# Reading the interface between a minibinder and a CAP domain

We began with an 81-residue helical minibinder, set against the loops, strands and helices of a CAP domain-containing protein from Streptomycetaceae. All the structures and binding effects here were predicted by computation, and none was measured.

Target: MPSTVTFDAGVDQRMLARLNKHRRELGLREVKFGADQSKAARECVKVNLDGHNFEHCGHEVLQTGGGSPEEIVDGWFWSPGHKQALTYDSSTYAGAAFGTDAEGTVIAAINIDY

Starting design: KVSLKDAQAATAKVSKLSEAEREEFFAFLARFPDESQITEEEGEEFLRRFPALALDGGLSPLEQFKIYFNVFHPDFQAFHR

Predicted structure:
Amino acid sequence: MPSTVTFDAGVDQRMLARLNKHRRELGLREVKFGADQSKAARECVKVNLDGHNFEHCGHEVLQTGGGSPEEIVDGWFWSPGHKQALTYDSSTYAGAAFGTDAEGTVIAAINIDY
Amino acid sequence: KVSLKDAQAATAKVSKLSEAEREEFFAFLARFPDESQITEEEGEEFLRRFPALALDGGLSPLEQFKIYFNVFHPDFQAFHR
């Protein structure tokens, strides 16, 4: 039976806003919404939820579960490797994806340029 | 490669750690730039330091640590080329 993954643009925006709060606190420029990054993040979340896997697809941080969109992003900033991925000063665009499948399983991602 | 089921189990265990335990956990992961540098001894050390993170199912300590590493450590090479 095929699974259906859904996204919520408002939740995705909350993730991006929280990323930019952390970047501002570190003295970095904010990243803008990137349509390419958003598409890549959503595709990565979808293929992982549909395939029951947890694998990177490209230039993203990835997490399953983890609470509110803000708590997820905060968690990445407590992880040195994930924080490094989200804090290049050269980054300009990012796209967040908070995906839920029909069973209620969540995978969240931020794809970011550098 | 990690199955979603293993990733969910690892995430649930980490979510129950105190703030201090999470800081130690992430510091432990940061010791290793990639998976190829993790040995059996380091898997055993991981479970000694973080017994609350032990997973059921007959996995070796190395296999268990690699699950956590792949779920919580970004693919470093994807960001460095």

The binder's Val2 and Leu4 made backbone hydrogen bonds to target Phe54 and His52, respectively. Its Phe26 lay against target Ser79 and Pro80, while its residues 74 to 79 ran past target His56, His59 and His82. Each variant added substitutions to the best binder so far, the working design.

## 1. L4F and F79R

The binder's Leu4 nestled among target His52, Asn53, Thr105 and Ile107, and its Phe79 met target His59, Glu60, Ala85 and Tyr114. In the model, L4F with F79R appeared to leave the binder far worse at binding. No reliable pose emerged, so we could not separate the effects of added bulk and added charge.

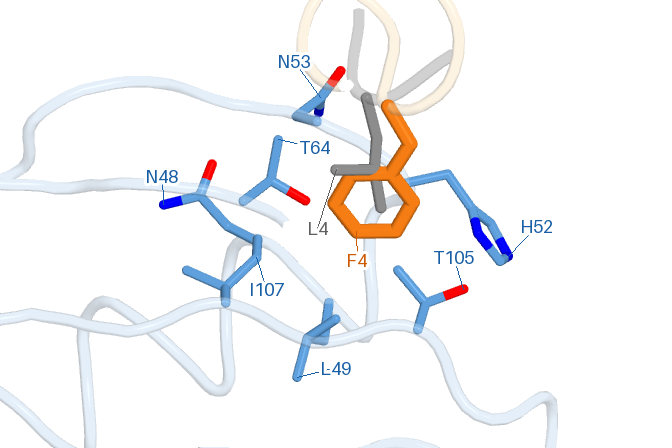
L4F, with the old side chain gray, the new one orange, and target residues including His52, Thr105 and Ile107 blue. These views use one predicted model apiece and draw its polar contacts as dashes; a bond that most other predictions lack is treated as absent in the text.

## 2. H73E and D75P

The binder's His73 grazed target His56, and its Asp75, in helix 5, packed against that histidine. H73E with D75P seemed to matter little for predicted binding and was not kept. Proline additionally reached target Glu60, Val61 and Ala85, but wider contact brought no evident benefit.

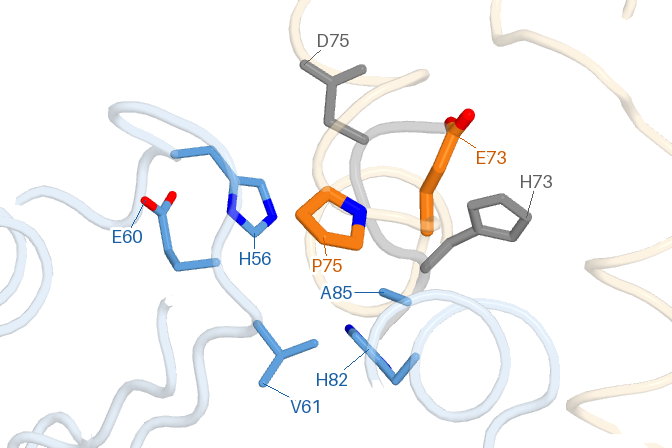
H73E and D75P near target His56, Glu60 and His82.

## 3. L4Q and N70M

The binder's Leu4 sat beside target Ile107, while its Asn70, in helix 4, had no lasting contact. The L4Q, N70M variant was predicted to bind far less tightly than the working design. It could not be placed with confidence, perhaps because polar glutamine suited leucine's partly hydrophobic site poorly.

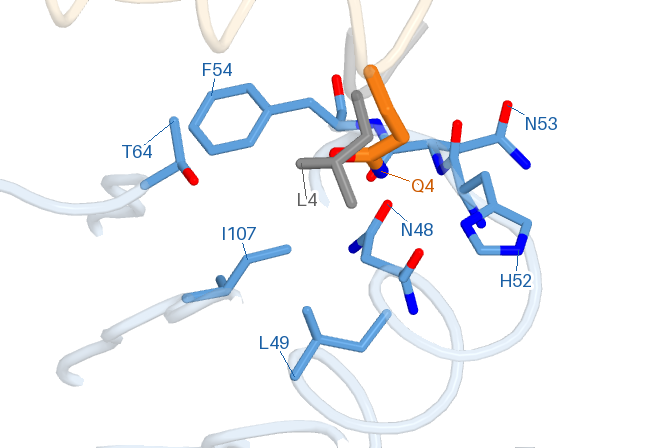
L4Q, laid onto the earlier design's pose, near target His52, Asn53 and Ile107.

## 4. A12R and D75P

The binder's Ala12, in helix 1, had no steady partner, and its Asp75 touched target His56. With A12R and D75P, the modelled complex strengthened, and this became the working design. Arginine reached target Gly65, as did the binder's Gln8, while proline kept the histidine contact. Arginine's length and proline's rigidity may both have helped.

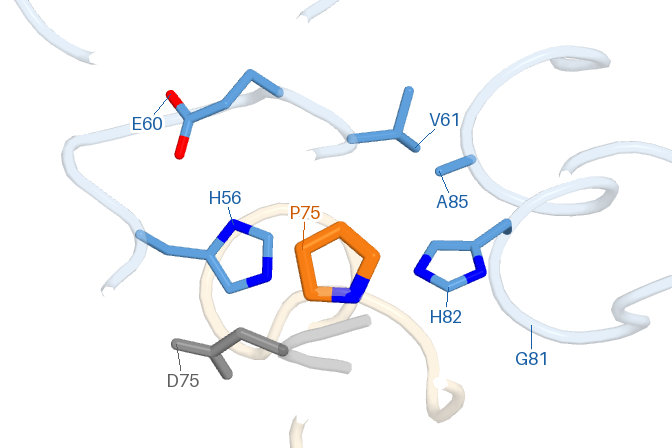
D75P near target His56, Glu60 and Ala85.

## 5. F26H and V71F

The binder's Phe26, in helix 2, covered target Trp78, Ser79 and Pro80; its Val71 touched target Phe54 and hydrogen-bonded through its backbone to target His82. Our model suggested that F26H with V71F severely hindered recognition. The pose became uncertain, possibly because a phenyl ring overfilled valine's space.

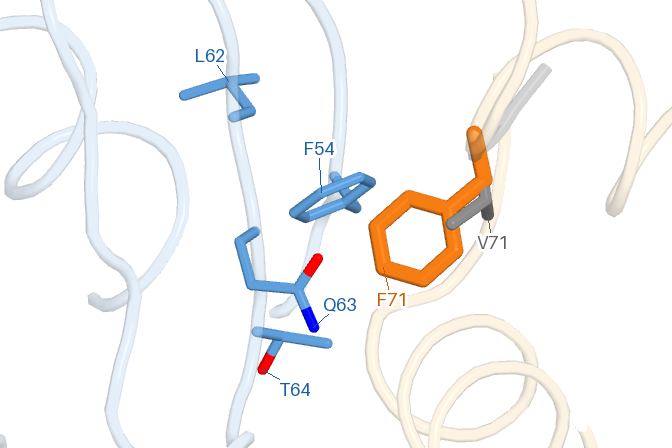
V71F near target Phe54, Leu62 and Thr64.

## 6. F72N and H73E

The binder's Phe72, ending helix 4, made a backbone hydrogen bond to target Ser79, and its His73 now had no steady contact. Of the working design and the F72N, H73E variant, the better predicted binder was the variant, so we carried both substitutions forward. Asparagine brushed target His82, glutamate's backbone bonded to target His56, and the binder's Pro75 gained target His59 and Glu60. The segment may have settled more favorably, although helix 1 lost some contacts.

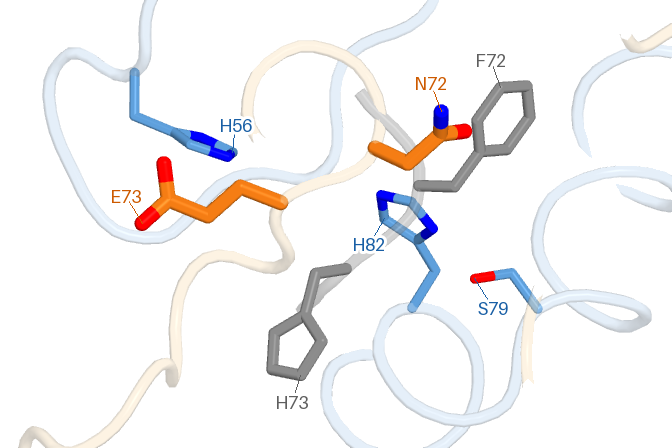
F72N and H73E near target His56, Ser79 and His82.

## 7. K5R and F26H

The binder's Lys5 had no regular partner, while its Phe26 still covered target Trp78 through Pro80. In the model, K5R with F26H appeared to leave binding no better or worse, and neither was retained. Arginine found no partner and histidine lost target Trp78, suggesting that this contact was dispensable.

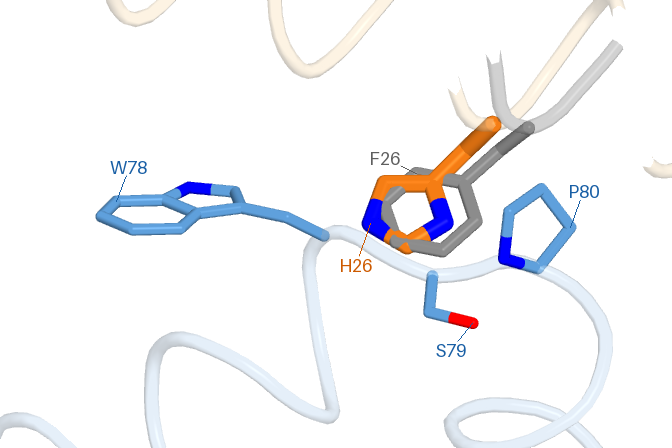
F26H beside target Trp78, Ser79 and Pro80.

## 8. S3V and L4Y

The binder's Ser3 skimmed target His52 through Phe54, and its Leu4 lay between that loop and target Ile107. S3V with L4Y seemed to hurt predicted binding badly. No dependable pose remained; tyrosine, like phenylalanine, may have been too large here.

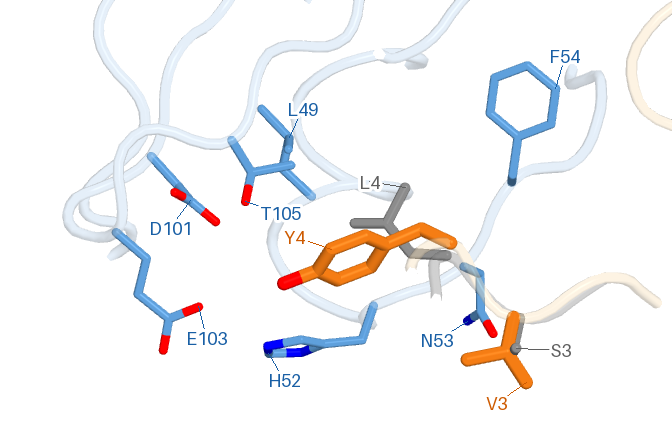
S3V and L4Y near target His52, Asn53 and Phe54.

## 9. E73H and P75D

The binder's Glu73 bonded through its backbone to target His56, and its Pro75 rested on target His56, His59, Glu60 and Ala85. Restoring the original residues, E73H and P75D, gave a variant expected to bind less tightly. The backbone bond survived, but aspartate touched only target His56. Lost proline packing was a plausible cause, though the neutral result of variant 2 suggested that context mattered.

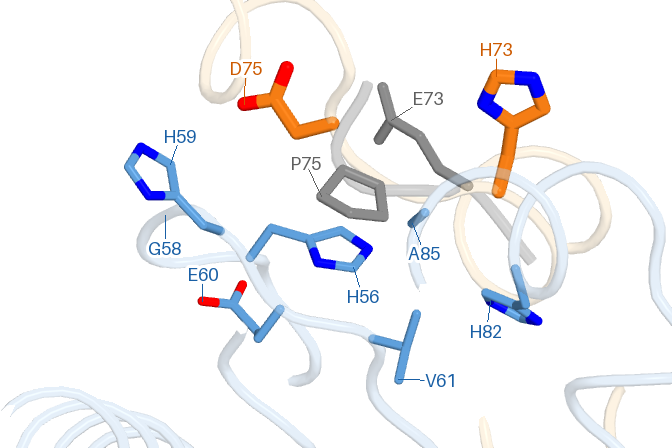
E73H and P75D near target His56, His59 and Glu60.

## 10. Q8N and V71E

The binder's Gln8 leaned on target Thr64, and its Val71 on target Phe54. Owing to Q8N and V71E, the computed complex weakened sharply. Both contacts persisted, and hydrogen bonds appeared to target Thr64 and His82. The cost of placing a carboxylate against a hydrophobic ring may have outweighed them.

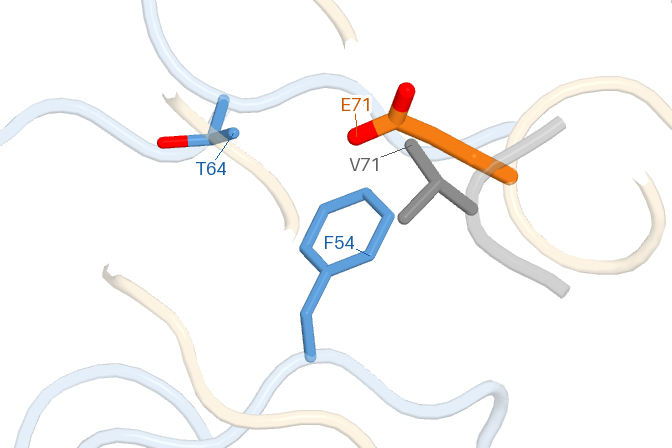
V71E near target Phe54 and Thr64.

## 11. F26H and F79M

The binder's Phe26 spanned target Trp78 through Pro80, while its Phe79 by now lacked a stable contact. Our model suggested that F26H with F79M hardly affected recognition, and the working design stood. Histidine again lost target Trp78, and methionine found target Gly58 and His59. Both positions seemed to allow some latitude.

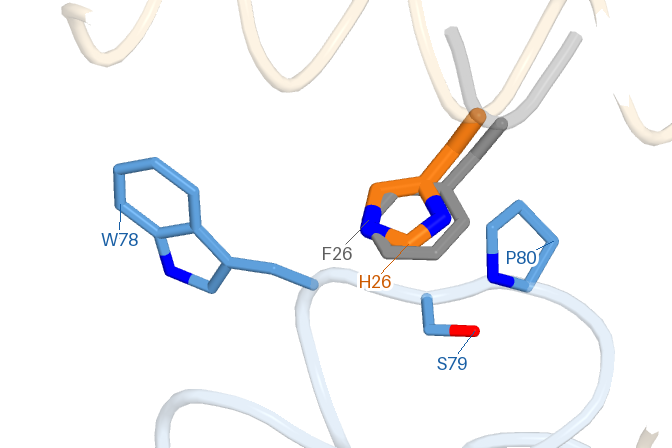
F26H with target Trp78, Ser79 and Pro80.

## 12. F26N and F76K

The binder's Phe26 lay on that same patch, and its Phe76 on target His59 and Tyr114. Between the working design and the F26N, F76K variant, neither was clearly the better predicted binder, so nothing was adopted. Lysine kept only faint contact, while asparagine touched target Pro80 and hydrogen-bonded to the backbone of target Trp78, perhaps offsetting lost packing.

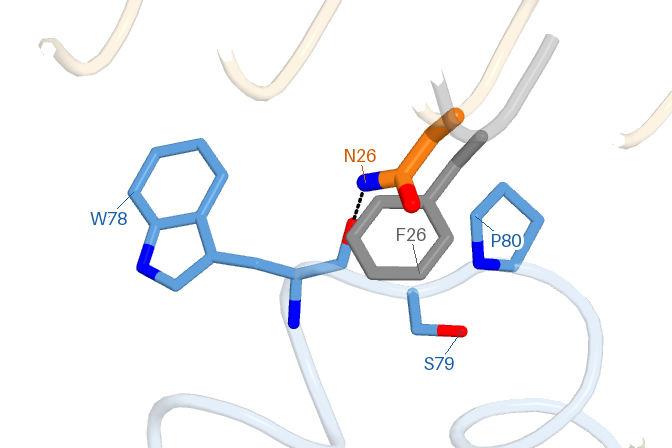
F26N beside target Trp78, Ser79 and Pro80.

## 13. F26G and P74Q

The binder's Phe26 covered the target's Pro80 patch, and its loop residue Pro74 met target Gly81 and His82. In the model, F26G with P74Q appeared to leave binding much poorer. Glycine scarcely reached target Pro80, and glutamine traded target His82 for a hydrogen bond to target Gln84. Either stripping one side chain or lengthening the other could have been responsible.

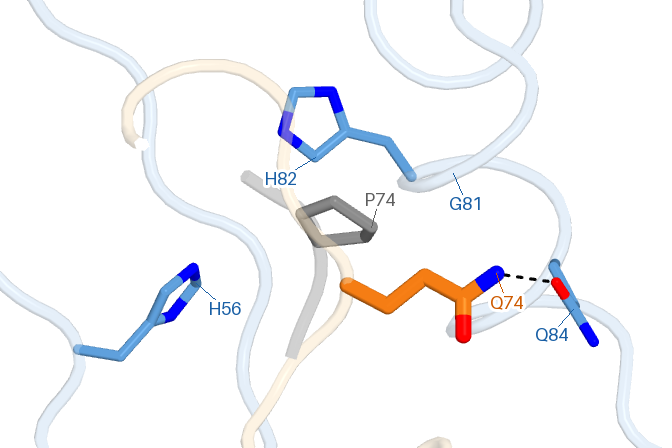
P74Q near target Gly81, His82 and Gln84.

## 14. P74H and P75K

Together, the binder's Pro74 and Pro75 bridged the target's His56 and His82 regions. P74H with P75K seemed very damaging to predicted binding. Histidine shifted to target Ala85, and lysine held no steady contact, suggesting that larger residues fitted this turn poorly.

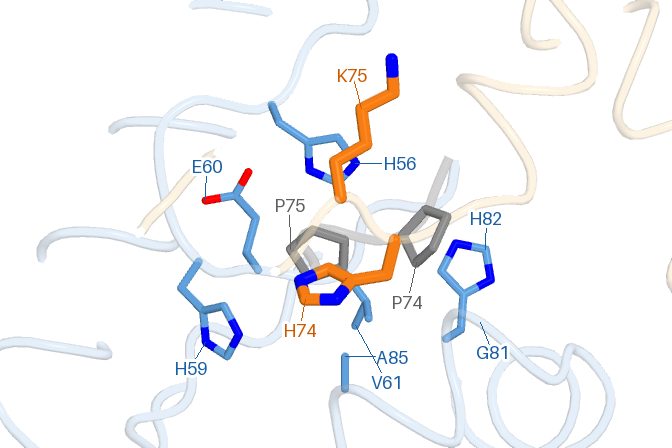
P74H and P75K near target His56, His82 and Ala85.

## 15. L4Y and T11Q

In helix 1, the binder's Leu4 reached target Ile107 and its Thr11 touched target Thr64. The L4Y, T11Q variant was predicted to bind much less tightly. Tyrosine added a hydrogen bond to target His52, and glutamine one to the backbone of target Thr64. Contact with target Ile107 vanished, however, so hydrophobic fit probably mattered more.

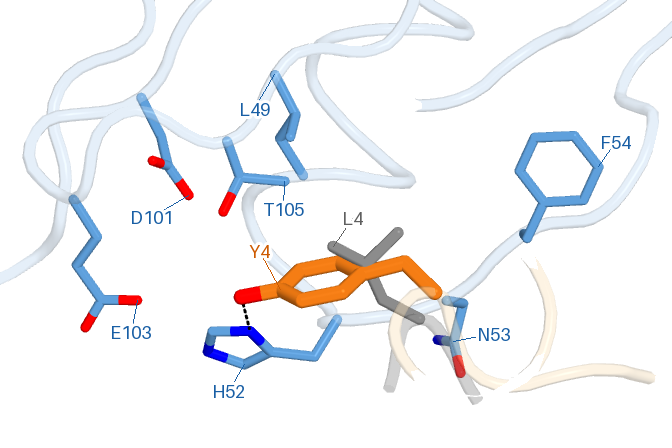
L4Y near target His52, Asn53 and Thr105.

## 16. L4S and R22V

The binder's Leu4 occupied its site between target His52 and Ile107, while its Arg22 brushed target Trp78. With L4S and R22V, the modelled complex weakened greatly. Valine kept that glancing contact, but serine retained only target His52, and was probably too small and polar to replace leucine.

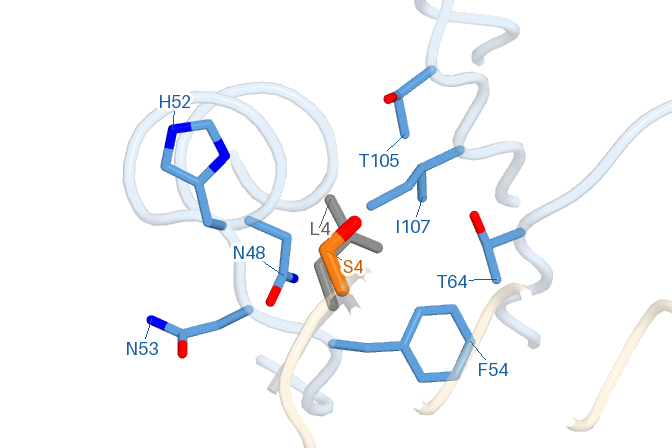
L4S near target His52, Thr105 and Ile107.

## 17. E19D and F76M

The binder's Glu19 rested on target Trp78, and its Phe76 on target His59 and Tyr114. Our model suggested that E19D with F76M left recognition about the same, and neither was kept. Aspartate lost touch and methionine only grazed target His59, so the original contacts may have been peripheral.

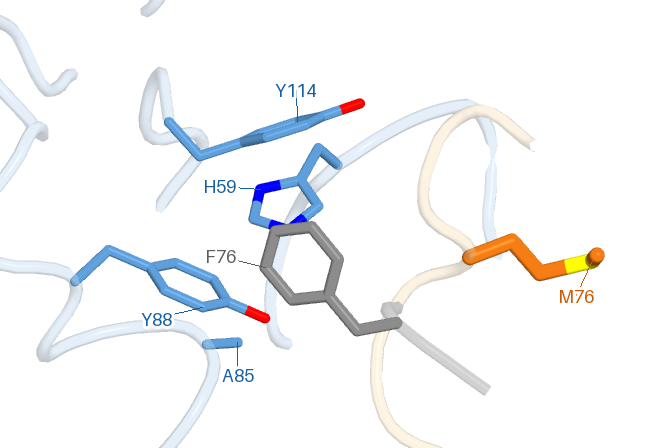
F76M near target His59, Tyr88 and Tyr114.

## 18. S15R and P74G

The binder's Ser15, in helix 1, had no consistent partner, and its Pro74 lay against target Gly81 and His82. Of the working design and the S15R, P74G variant, the better predicted binder was the variant, and it took over. Arginine hydrogen-bonded to the backbone of target Gly65 and Gly66, the binder's Gln8 and Thr11 gained contacts nearby, and glycine touched the target only lightly. Glycine-rich loops expose carbonyls that suit arginine, which may explain the gain, although P74G could also have contributed.

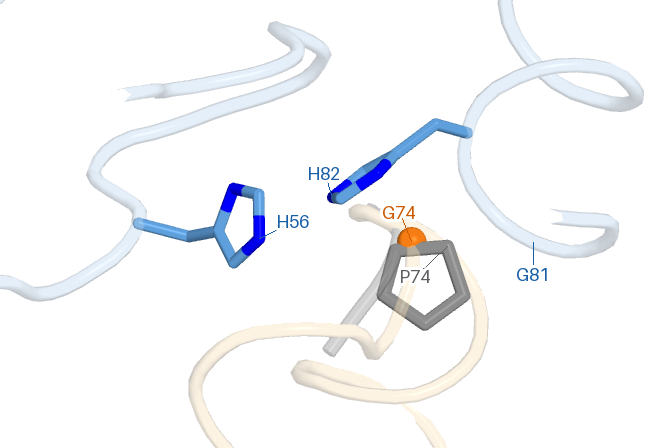
P74G near target His56, Gly81 and His82.

## What this target wants from a binder

Variant 18 was the best overall, predicted to bind far better than the start. It carried A12R, S15R, F72N, H73E, P74G and D75P.

Final design: KVSLKDAQAATRKVRKLSEAEREEFFAFLARFPDESQITEEEGEEFLRRFPALALDGGLSPLEQFKIYFNVNEGPFQAFHR

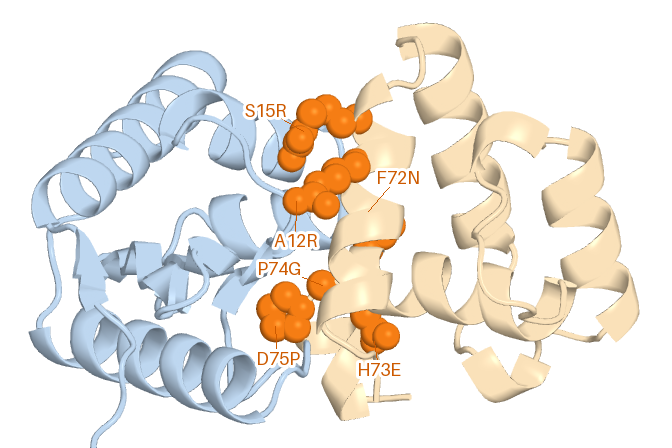
The whole final complex, with the target pale blue, the binder pale orange and side chains that differ from the start as orange spheres.

Substitutions came in pairs, so lessons about single positions remain inferences. The predictions favored keeping the binder's Leu4 against target His52 and Ile107, and its compact, hydrophobic Val71 against target Phe54. They also favored arginines at binder positions 12 and 15, reaching the target's glycine-rich loop, and an Asn72, Glu73, Gly74, Pro75 turn in the binder, offering backbone hydrogen bonds and proline packing around target His56.

Binder positions 76 and 79 tolerated change, and position 26 accepted side chains that still packed against target Pro80. The predictions disfavored variants with aromatic or polar residues at binder position 4, bulk or negative charge at 71, or large side chains at 74 and 75, even when new hydrogen bonds formed.